Substitutions in a nanobody against a bacterial four helix bundle protein

The starting design was a 122-residue nanobody that sat against a mostly helical face of its target, a bacterial four helix bundle protein. All structures and binding outcomes described here were computed, and none was measured.

Target sequence: MTETSNRSYKDLIVWQRAVKLCIDVYAATRRLPADERFGLCAQLRRAAVSVPSNVAEGYSRGTRPDYVRFLWVANGSLGELETQFLIVRELGFLDAPKVDALLANISEIIRLNRALIRSLTREVRP

Starting nanobody: QVQLQESGGGLVQPGGSLRLSCAASGFTLNDYVNYWVRQAPGEGREWVSVILPKEGDTYYADSVKGRFTIARDNVKNTLYLLMDSLKSDDTAVYYCAADATEILDIGYISHWGQGTQVTVSS

Here is the predicted structure of the unmutated complex.
């Protein structure tokens, strides 16, 4: 069976990493205390979903400035996630190694997203 | 002219190790984003690892994290993929690739090698 590759935001490494992060956040937040269902659990999931969603929307826009604008929105959501998981760690709601792994993944996605933004805002080539 | 030439593929047992090499000519790997991308039978292309220009930040797909290491030898202008703890799921054709941009879009990579087969079977 031969698959044909189609160009889309799905080929962006940052998008793929962001989707995996969402899945990991959903798995992790199932273990939060039940009374956080409408607190940190809801907030973490909303911020997590926002990351790949804004990457995809930016990619789908017709102009480079719009693309970059949505990538900065994704960057903001990554900062929100980082902050909220630091709070989770301080509160002891999840195992520290699990939180640290999530924070490392968030940090990597921030770097990937920043590299993409840099590429899109640098139009001059050497 | 730009060329990428992979080597080092082969048959290996589960749990084994393998080192892939990719010699580049016609350009300097350190000025480009360098990729390892694999394609298993009946599957689409899947990125495995990336190393960025200069400072050389590295990124790995979750499926290979902790088992694979990407490295660049700027003296030899050669890219490596060191694969440890190989699993049957790692069976694929492995491609070396490079692109001048840091957009990290595997659907828009300008330079590809021909691929080298890695087969992990018991």

Residues are numbered sequentially along each chain, without an antibody numbering scheme. The binder's CDR3 loop supplied much of the interface. Its Leu104 and Ile106 made backbone-to-backbone hydrogen bonds with target Ile13 and Asp11, respectively, and joined binder Tyr35 and Trp47 around the nonpolar side chain of Ile13. Binder Ile103 rested on target Leu116, and binder Glu102 formed a salt bridge with target Arg118. Binder Asp105 lay against target Leu12, close to the like charge of Asp11. In CDR2, Tyr59 covered target Glu108 and Leu112, while framework Asp62 paired with target Arg17 and Lys20, and framework Lys65 with Glu108.

Each mutant was built on and compared with the best design so far, called the incumbent. Substitutions always refer to the binder.

The first mutant combined p.Thr101Arg, p.Ile103Trp and p.Ser110Pro in CDR3 and was predicted to bind more tightly. Trp103 kept the isoleucine's contact with target Leu116 and extended to Leu120, as suits a broad ring over leucines one helical turn apart. Position 101 still only grazed target Ser119, and position 110 had no lasting contact before or after. Elsewhere, binder Tyr59 gained a hydrogen bond to target Arg111, and binder Leu104 reached target Leu112. The tryptophan was a plausible contributor, though it was not tested alone. All three substitutions were carried forward.

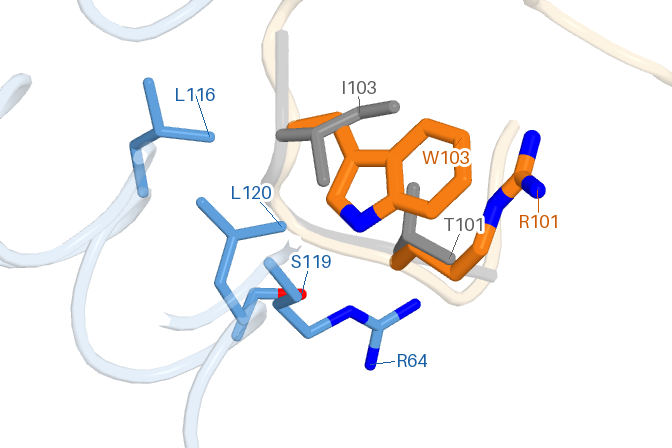
The substitutions p.Ile103Trp and p.Thr101Arg near target Leu116, Ser119 and Leu120, with old side chains gray, new ones orange and target residues blue. Dashes in these pictures mark polar contacts in a single prediction; a bond that most other predictions lack is treated as absent in the text.

With p.Arg101Lys and p.Ile106Arg, the next mutant scored far below the incumbent, and no reliable binding pose emerged. Arg101 had only skimmed target Ser119, whereas Ile106 had fitted against Asp11 and Ile13. Arginine might seem a good partner for the aspartate, but it may have disturbed the nonpolar cluster around Ile13.

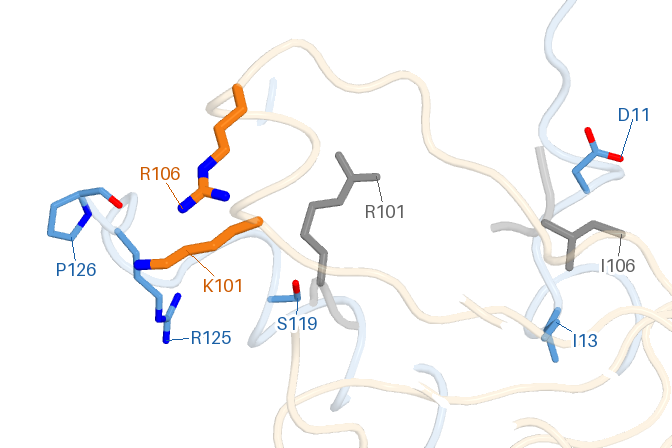
The substitutions p.Arg101Lys and p.Ile106Arg, laid onto the incumbent's pose, with target Asp11, Ile13 and Ser119.

Together, p.Tyr59Phe, p.Glu102Gln and p.Asp105Lys were expected to reduce affinity greatly. Phenylalanine kept the ring contacts but lacked the hydroxyl to bond with target Arg111. Neutral Gln102 gave up a salt bridge, which in this incumbent ran to target Arg122. Lys105 removed the like-charge pairing with target Asp11 and hydrogen-bonded to the target's own Tyr59, but any benefit was apparently outweighed.

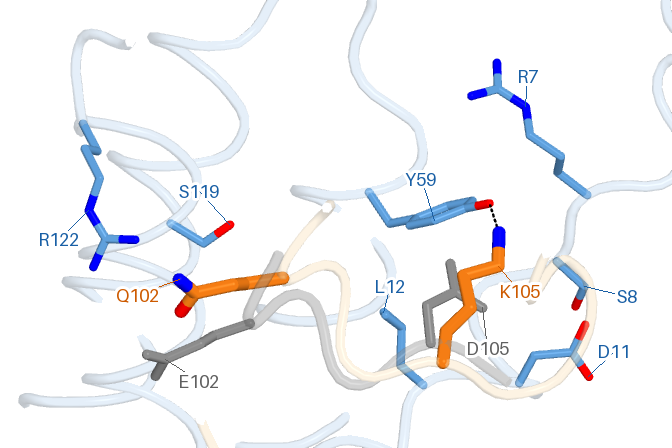
The substitutions p.Asp105Lys and p.Glu102Gln with target Asp11, Tyr59, Ser119 and Arg122.

Pairing p.Val50Thr in CDR2 with p.Leu104Asp gave a large predicted loss. The complex could not be modelled with confidence. Val50 had merely brushed target Ile13, while Leu104 had nestled against Ile13 and Leu112. Burying a carboxylate there would probably cost it its surrounding water without offering a polar partner.

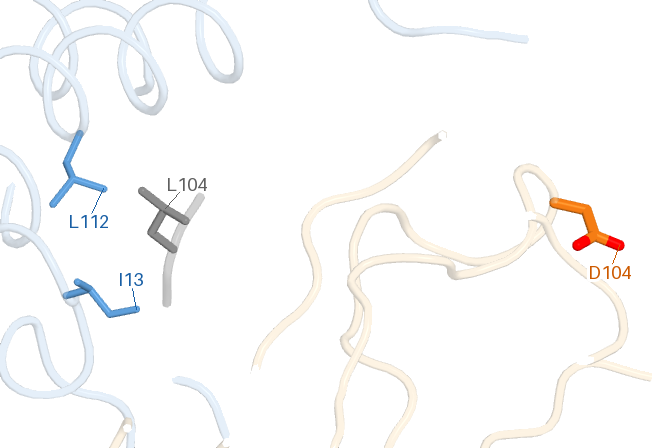
The substitution p.Leu104Asp, superimposed on the incumbent's pose, with target Ile13 and Leu112.

The mutant carrying p.Arg101Glu and p.Leu104Asn was expected to be a much weaker binder. It too lacked a dependable pose. Asparagine is uncharged, so losing leucine's fit against target Ile13 and Leu112 may have been enough, although the charge reversal at binder position 101 could also have mattered.

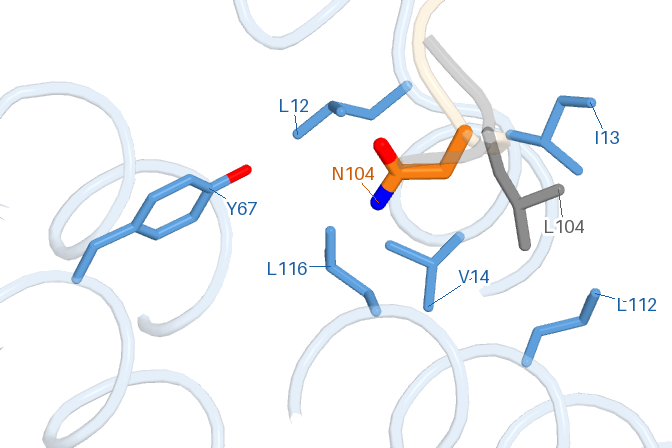
The substitution p.Leu104Asn, placed on the incumbent's pose, among target Leu12, Ile13, Leu112 and Leu116.

The combination of p.Arg101Tyr and p.Asp105Glu scored far below the incumbent. Tyr101 reached target Arg125. The longer Glu105 stayed on target Leu12, escaped the charge of Asp11, and added a salt bridge to Arg7 and a hydrogen bond to target Tyr59. These contacts looked favorable and did not explain the result.

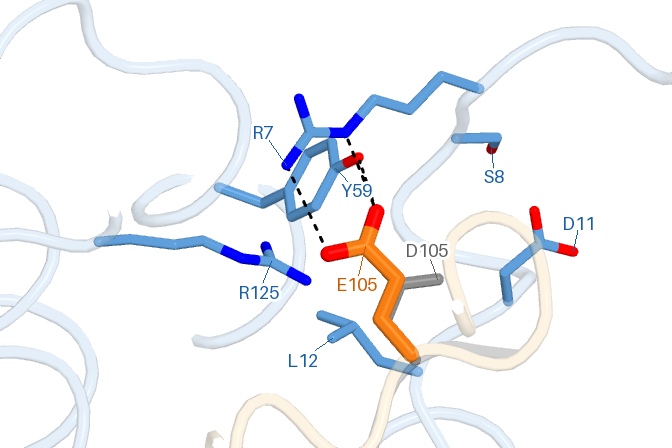
The substitution p.Asp105Glu with target Arg7, Asp11, Leu12 and Tyr59.

In CDR2, p.Val50Tyr with p.Tyr59His was expected to reduce affinity sharply. Tyr50 made fuller contact with target Ile13 than valine had, but binder Tyr35 lost its own hold on that residue. The smaller His59 only grazed target Glu108, giving up Leu112 and the hydrogen bond to Arg111. Crowding at one site and lost coverage at the other may both have contributed.

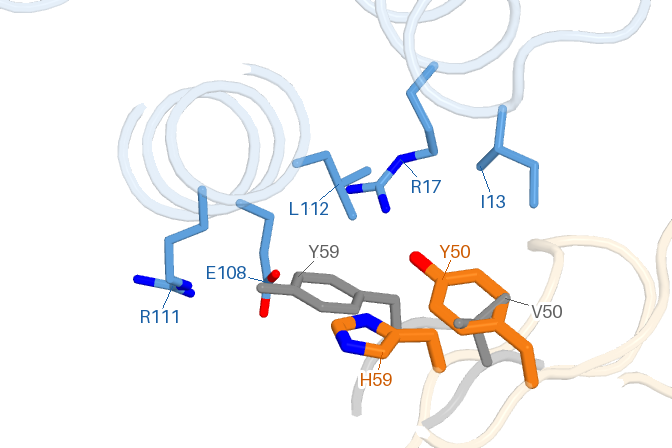
The substitutions p.Tyr59His and p.Val50Tyr with target Ile13, Glu108, Arg111 and Leu112.

A mutant with p.Asn30Arg in CDR1 and p.Leu52Phe in CDR2 was expected to be a stronger binder. Position 30 made no persistent contact in either form. Leu52 had made none either, but Phe52 lay on target Leu112 and Ala115. Alanine's small side chain leaves room on a helix surface, which the larger ring plausibly filled. This mutant became the incumbent.

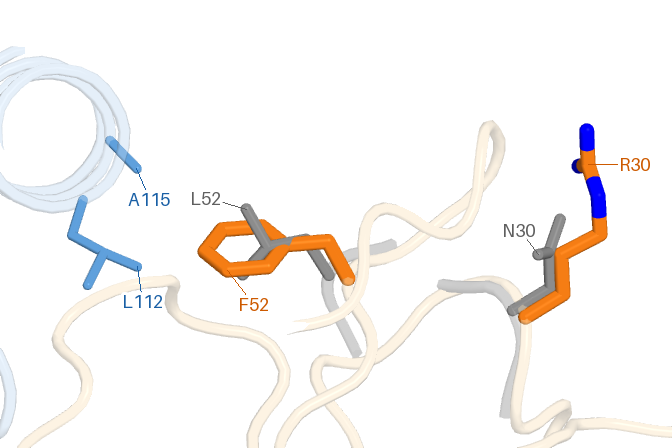
The substitutions p.Leu52Phe and p.Asn30Arg, shown with target Leu112 and Ala115.

Introducing p.Arg101Thr, p.Trp103Leu and p.Tyr108Arg left predicted affinity about the same. Leu103 retained target Leu116 and Leu120 but lost the tryptophan's contact and hydrogen bond with Glu123, present in this incumbent. Where Tyr108 had been marginal, Arg108 hydrogen-bonded to target Tyr59 and pressed against the like-charged Arg7. Thr101 stayed peripheral. Gains and losses may have cancelled, and the incumbent was kept.

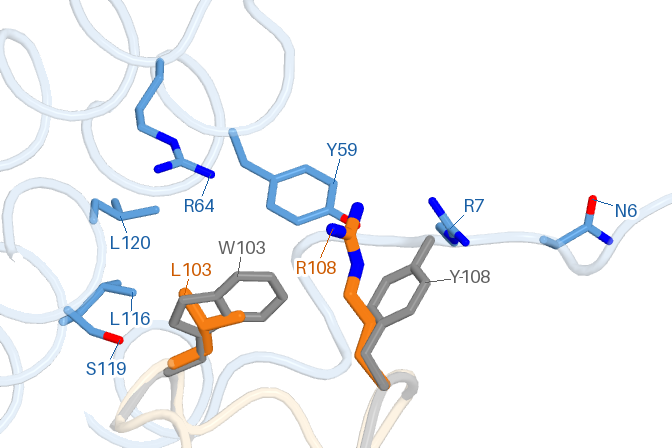
The substitutions p.Trp103Leu and p.Tyr108Arg with target Arg7, Tyr59, Leu116 and Leu120.

The mutant bearing p.Phe52Ile and p.Trp103Tyr was predicted to bind more weakly. Ile52 fell short of target Leu112 and Ala115. Tyr103 still covered target Leu116 and Leu120, exchanging Glu123 for Ser119. The missing ring at position 52 offered the simpler explanation, though the effects were not separated.

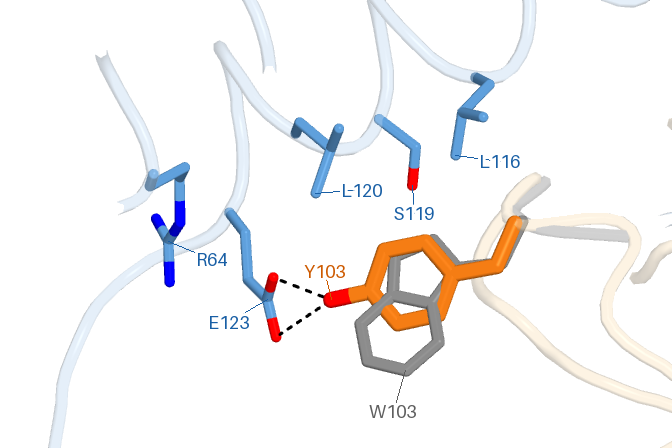
The substitution p.Trp103Tyr with target Leu116, Ser119, Leu120 and Glu123.

Restoring two starting residues through p.Phe52Leu and p.Arg101Thr produced a predicted loss. Leu52 let go of target Leu112 and scarcely reached Ala115, while threonine, like arginine, only skimmed Ser119. Since Thr101 had also appeared in the mutant that tied with the incumbent, position 52 was the likelier cause.

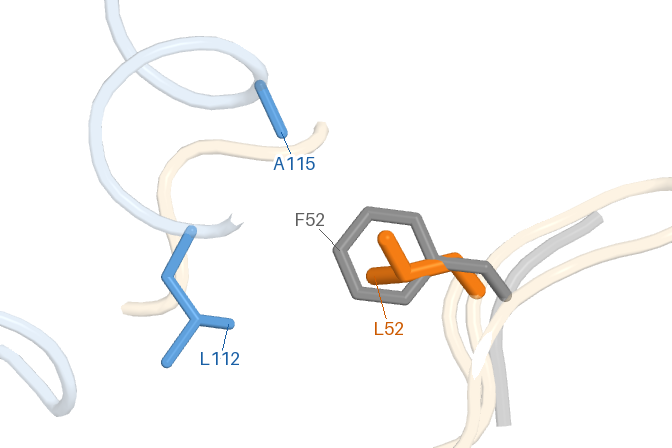
The substitution p.Phe52Leu beside target Leu112 and Ala115.

Combining p.Phe52Leu with p.Trp103Leu gave a mutant that scored below the incumbent. Leu52 again only brushed target Ala115, and this time Leu103 made just glancing contact with target Leu116 and Leu120. Replacing both rings with smaller side chains probably left this helix less well covered.

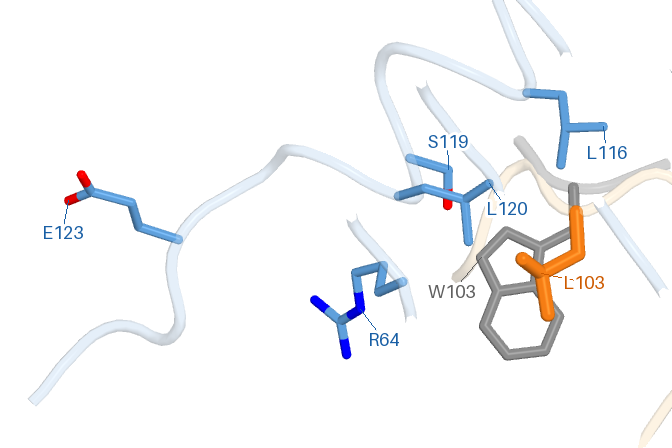
The substitution p.Trp103Leu with target Leu116, Leu120 and Glu123.

The pair p.Phe52Ala and p.Arg101Lys brought a large predicted loss. Alanine's methyl group could not reach target Leu112 or Ala115, whereas lysine kept arginine's faint contacts with Ser119 and Glu123. Binder Tyr59 also lost its hydrogen bond to target Arg111, and binder Glu102 came away from Ala115, suggesting that a gap at position 52 loosened neighboring contacts.

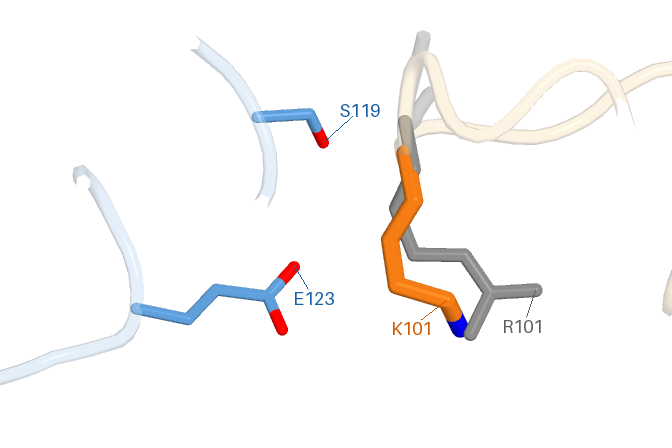
The substitution p.Arg101Lys near target Ser119 and Glu123.

In CDR3, p.Ile106Leu with p.Tyr108Ala was expected to enhance affinity. Leu106 preserved the backbone hydrogen bond to target Asp11 and the nonpolar contact with Ile13, but no longer leaned on Asp11. Ala108 removed a ring that had hardly engaged target Arg7 and Tyr59. No new contact accounted for the gain, although the loop may have settled more easily. Both substitutions entered the incumbent.

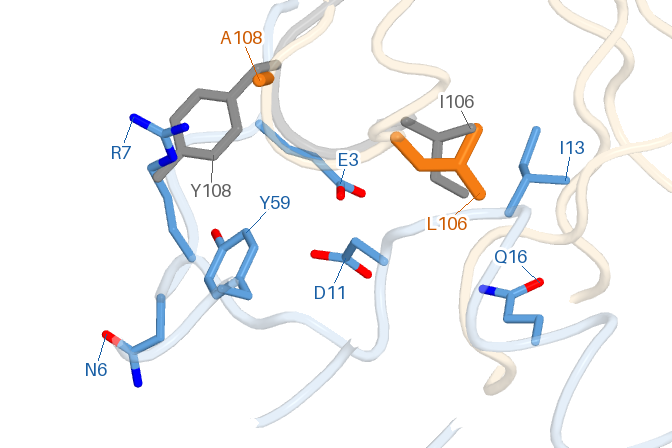
The substitutions p.Ile106Leu and p.Tyr108Ala with target Arg7, Asp11, Ile13 and Tyr59.

With p.Tyr59Phe and p.Gly107His, the nanobody was predicted to bind far more weakly. Phe59 lost the hydrogen bond to target Arg111, and His107 pressed on target Asp11, which glycine had only grazed. The pose shifted, creating salt bridges to target Arg118 and Arg122 but separating binder Trp103 from Leu116 and binder Leu104 from Leu112. Either the missing hydroxyl or the added bulk in CDR3 could have been responsible.

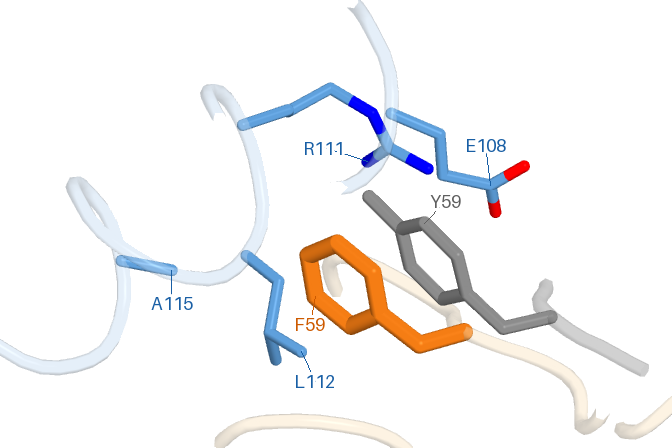
The substitution p.Tyr59Phe with target Glu108, Arg111, Leu112 and Ala115.

A mutant joining p.Asp31Asn in CDR1 to p.Trp103Ser and p.Asp105Ser scored far below the incumbent. Position 31 remained off the interface. Ser103 could not span target Leu116 and Leu120, and Ser105 kept little of the aspartate's contact with Leu12. Binder Glu102 also lost its backbone hydrogen bond to target Ser119. Small polar side chains probably left CDR3 with too little surface against the target.

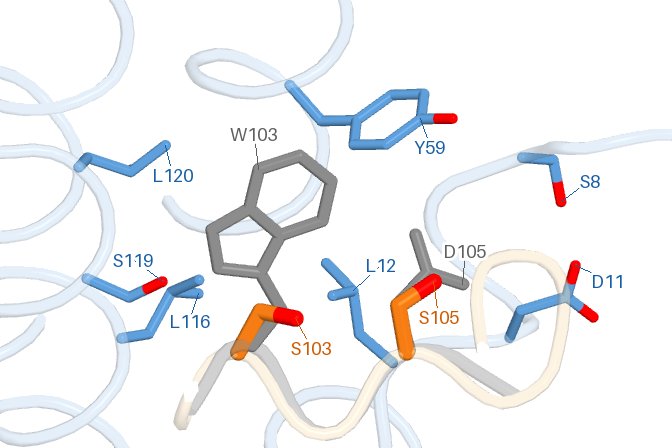
The substitutions p.Trp103Ser and p.Asp105Ser with target Asp11, Leu12, Leu116 and Leu120.

The set p.Trp103Tyr, p.Leu106Glu and p.Gly107Asn was expected to reduce affinity severely. With no trustworthy pose, only the old contacts offered clues. Glu106 would put a negative charge beside target Asp11 and nonpolar Ile13, and Asn107 could restrict a backbone that glycine had left flexible. Tyr103 had earlier reached target Leu116 and Leu120, making it a less obvious cause.

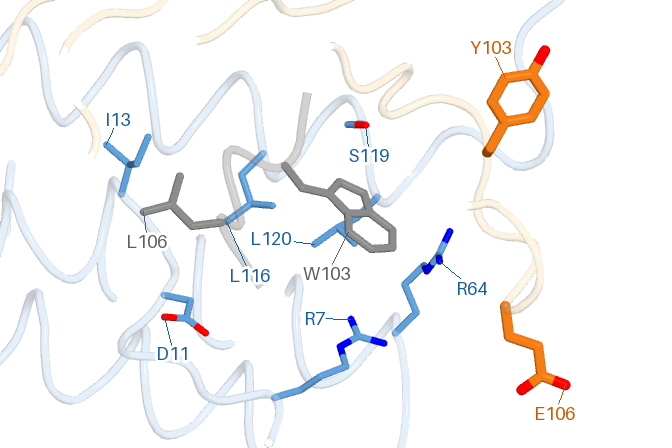
The substitutions p.Trp103Tyr and p.Leu106Glu, overlaid on the incumbent's pose, with target Asp11, Ile13, Leu116 and Leu120.

The mutant with p.Arg101Lys and p.Leu104Ile was expected to be a far weaker binder. It could not be placed reliably on the target. Isoleucine branches closer to the backbone than leucine, which may have spoiled the fit against target Ile13 and Leu112. However, every mutant containing Lys101 had fared badly, so the lysine could not be excluded.

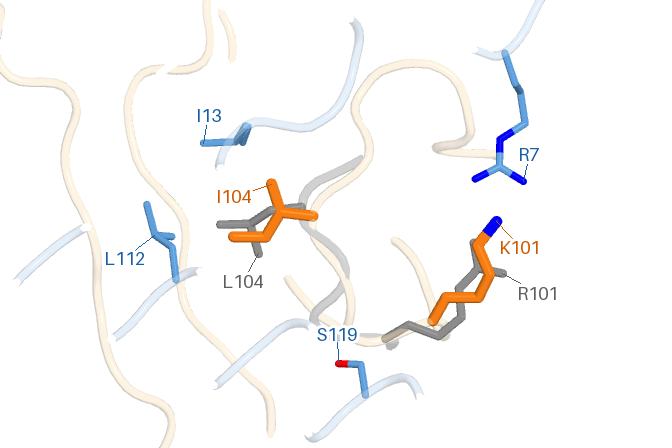
The substitutions p.Leu104Ile and p.Arg101Lys, set onto the incumbent's pose, with target Ile13, Leu112 and Ser119.

The best design overall carried p.Asn30Arg, p.Leu52Phe, p.Thr101Arg, p.Ile103Trp, p.Ile106Leu, p.Tyr108Ala and p.Ser110Pro. Its interface was modelled with confidence, and it was predicted to bind far more tightly than the starting design.

Final nanobody: QVQLQESGGGLVQPGGSLRLSCAASGFTLRDYVNYWVRQAPGEGREWVSVIFPKEGDTYYADSVKGRFTIARDNVKNTLYLLMDSLKSDDTAVYYCAADAREWLDLGAIPHWGQGTQVTVSS

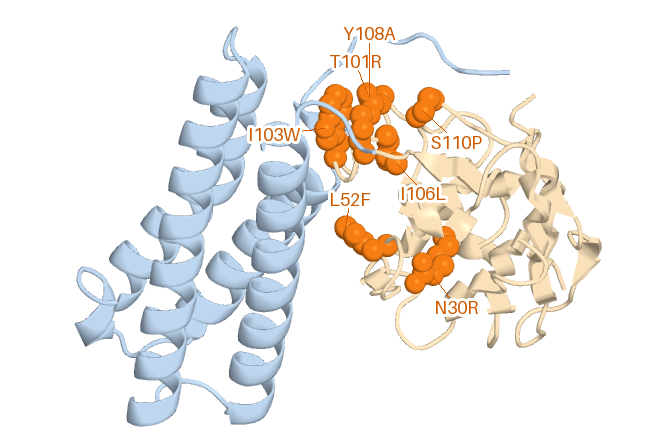
The final complex, with the target pale blue, the binder pale orange and side chains that differ from the start as orange spheres.

The predictions favored a binder that covered two nonpolar areas of the target. Around target Ile13, that meant binder Tyr35 and Trp47 together with leucines at 104 and 106, whose backbones bonded to the target's. Along the helix bearing target Leu112, Ala115, Leu116 and Leu120, it meant phenylalanine at binder position 52 and a large hydrophobic residue at 103, where tryptophan was retained and leucine was tolerated in one combination. At the polar edges, the favored designs kept binder Tyr59 bonded to target Arg111, binder Glu102 paired with a target arginine, and binder Lys65 paired with target Glu108.

The predictions disfavored mutants with polar or beta-branched residues at binder position 104, either charge at 106, smaller side chains at 52, serine at 103, or replacements for Tyr59 and Gly107. No mutant replacing binder Asp105 improved on its incumbent, despite the aspartate's like-charged neighbor. Because substitutions always came in groups, these preferences remained inferences, but overall the predictions favored close nonpolar fit and preserved backbone hydrogen bonds over added salt bridges.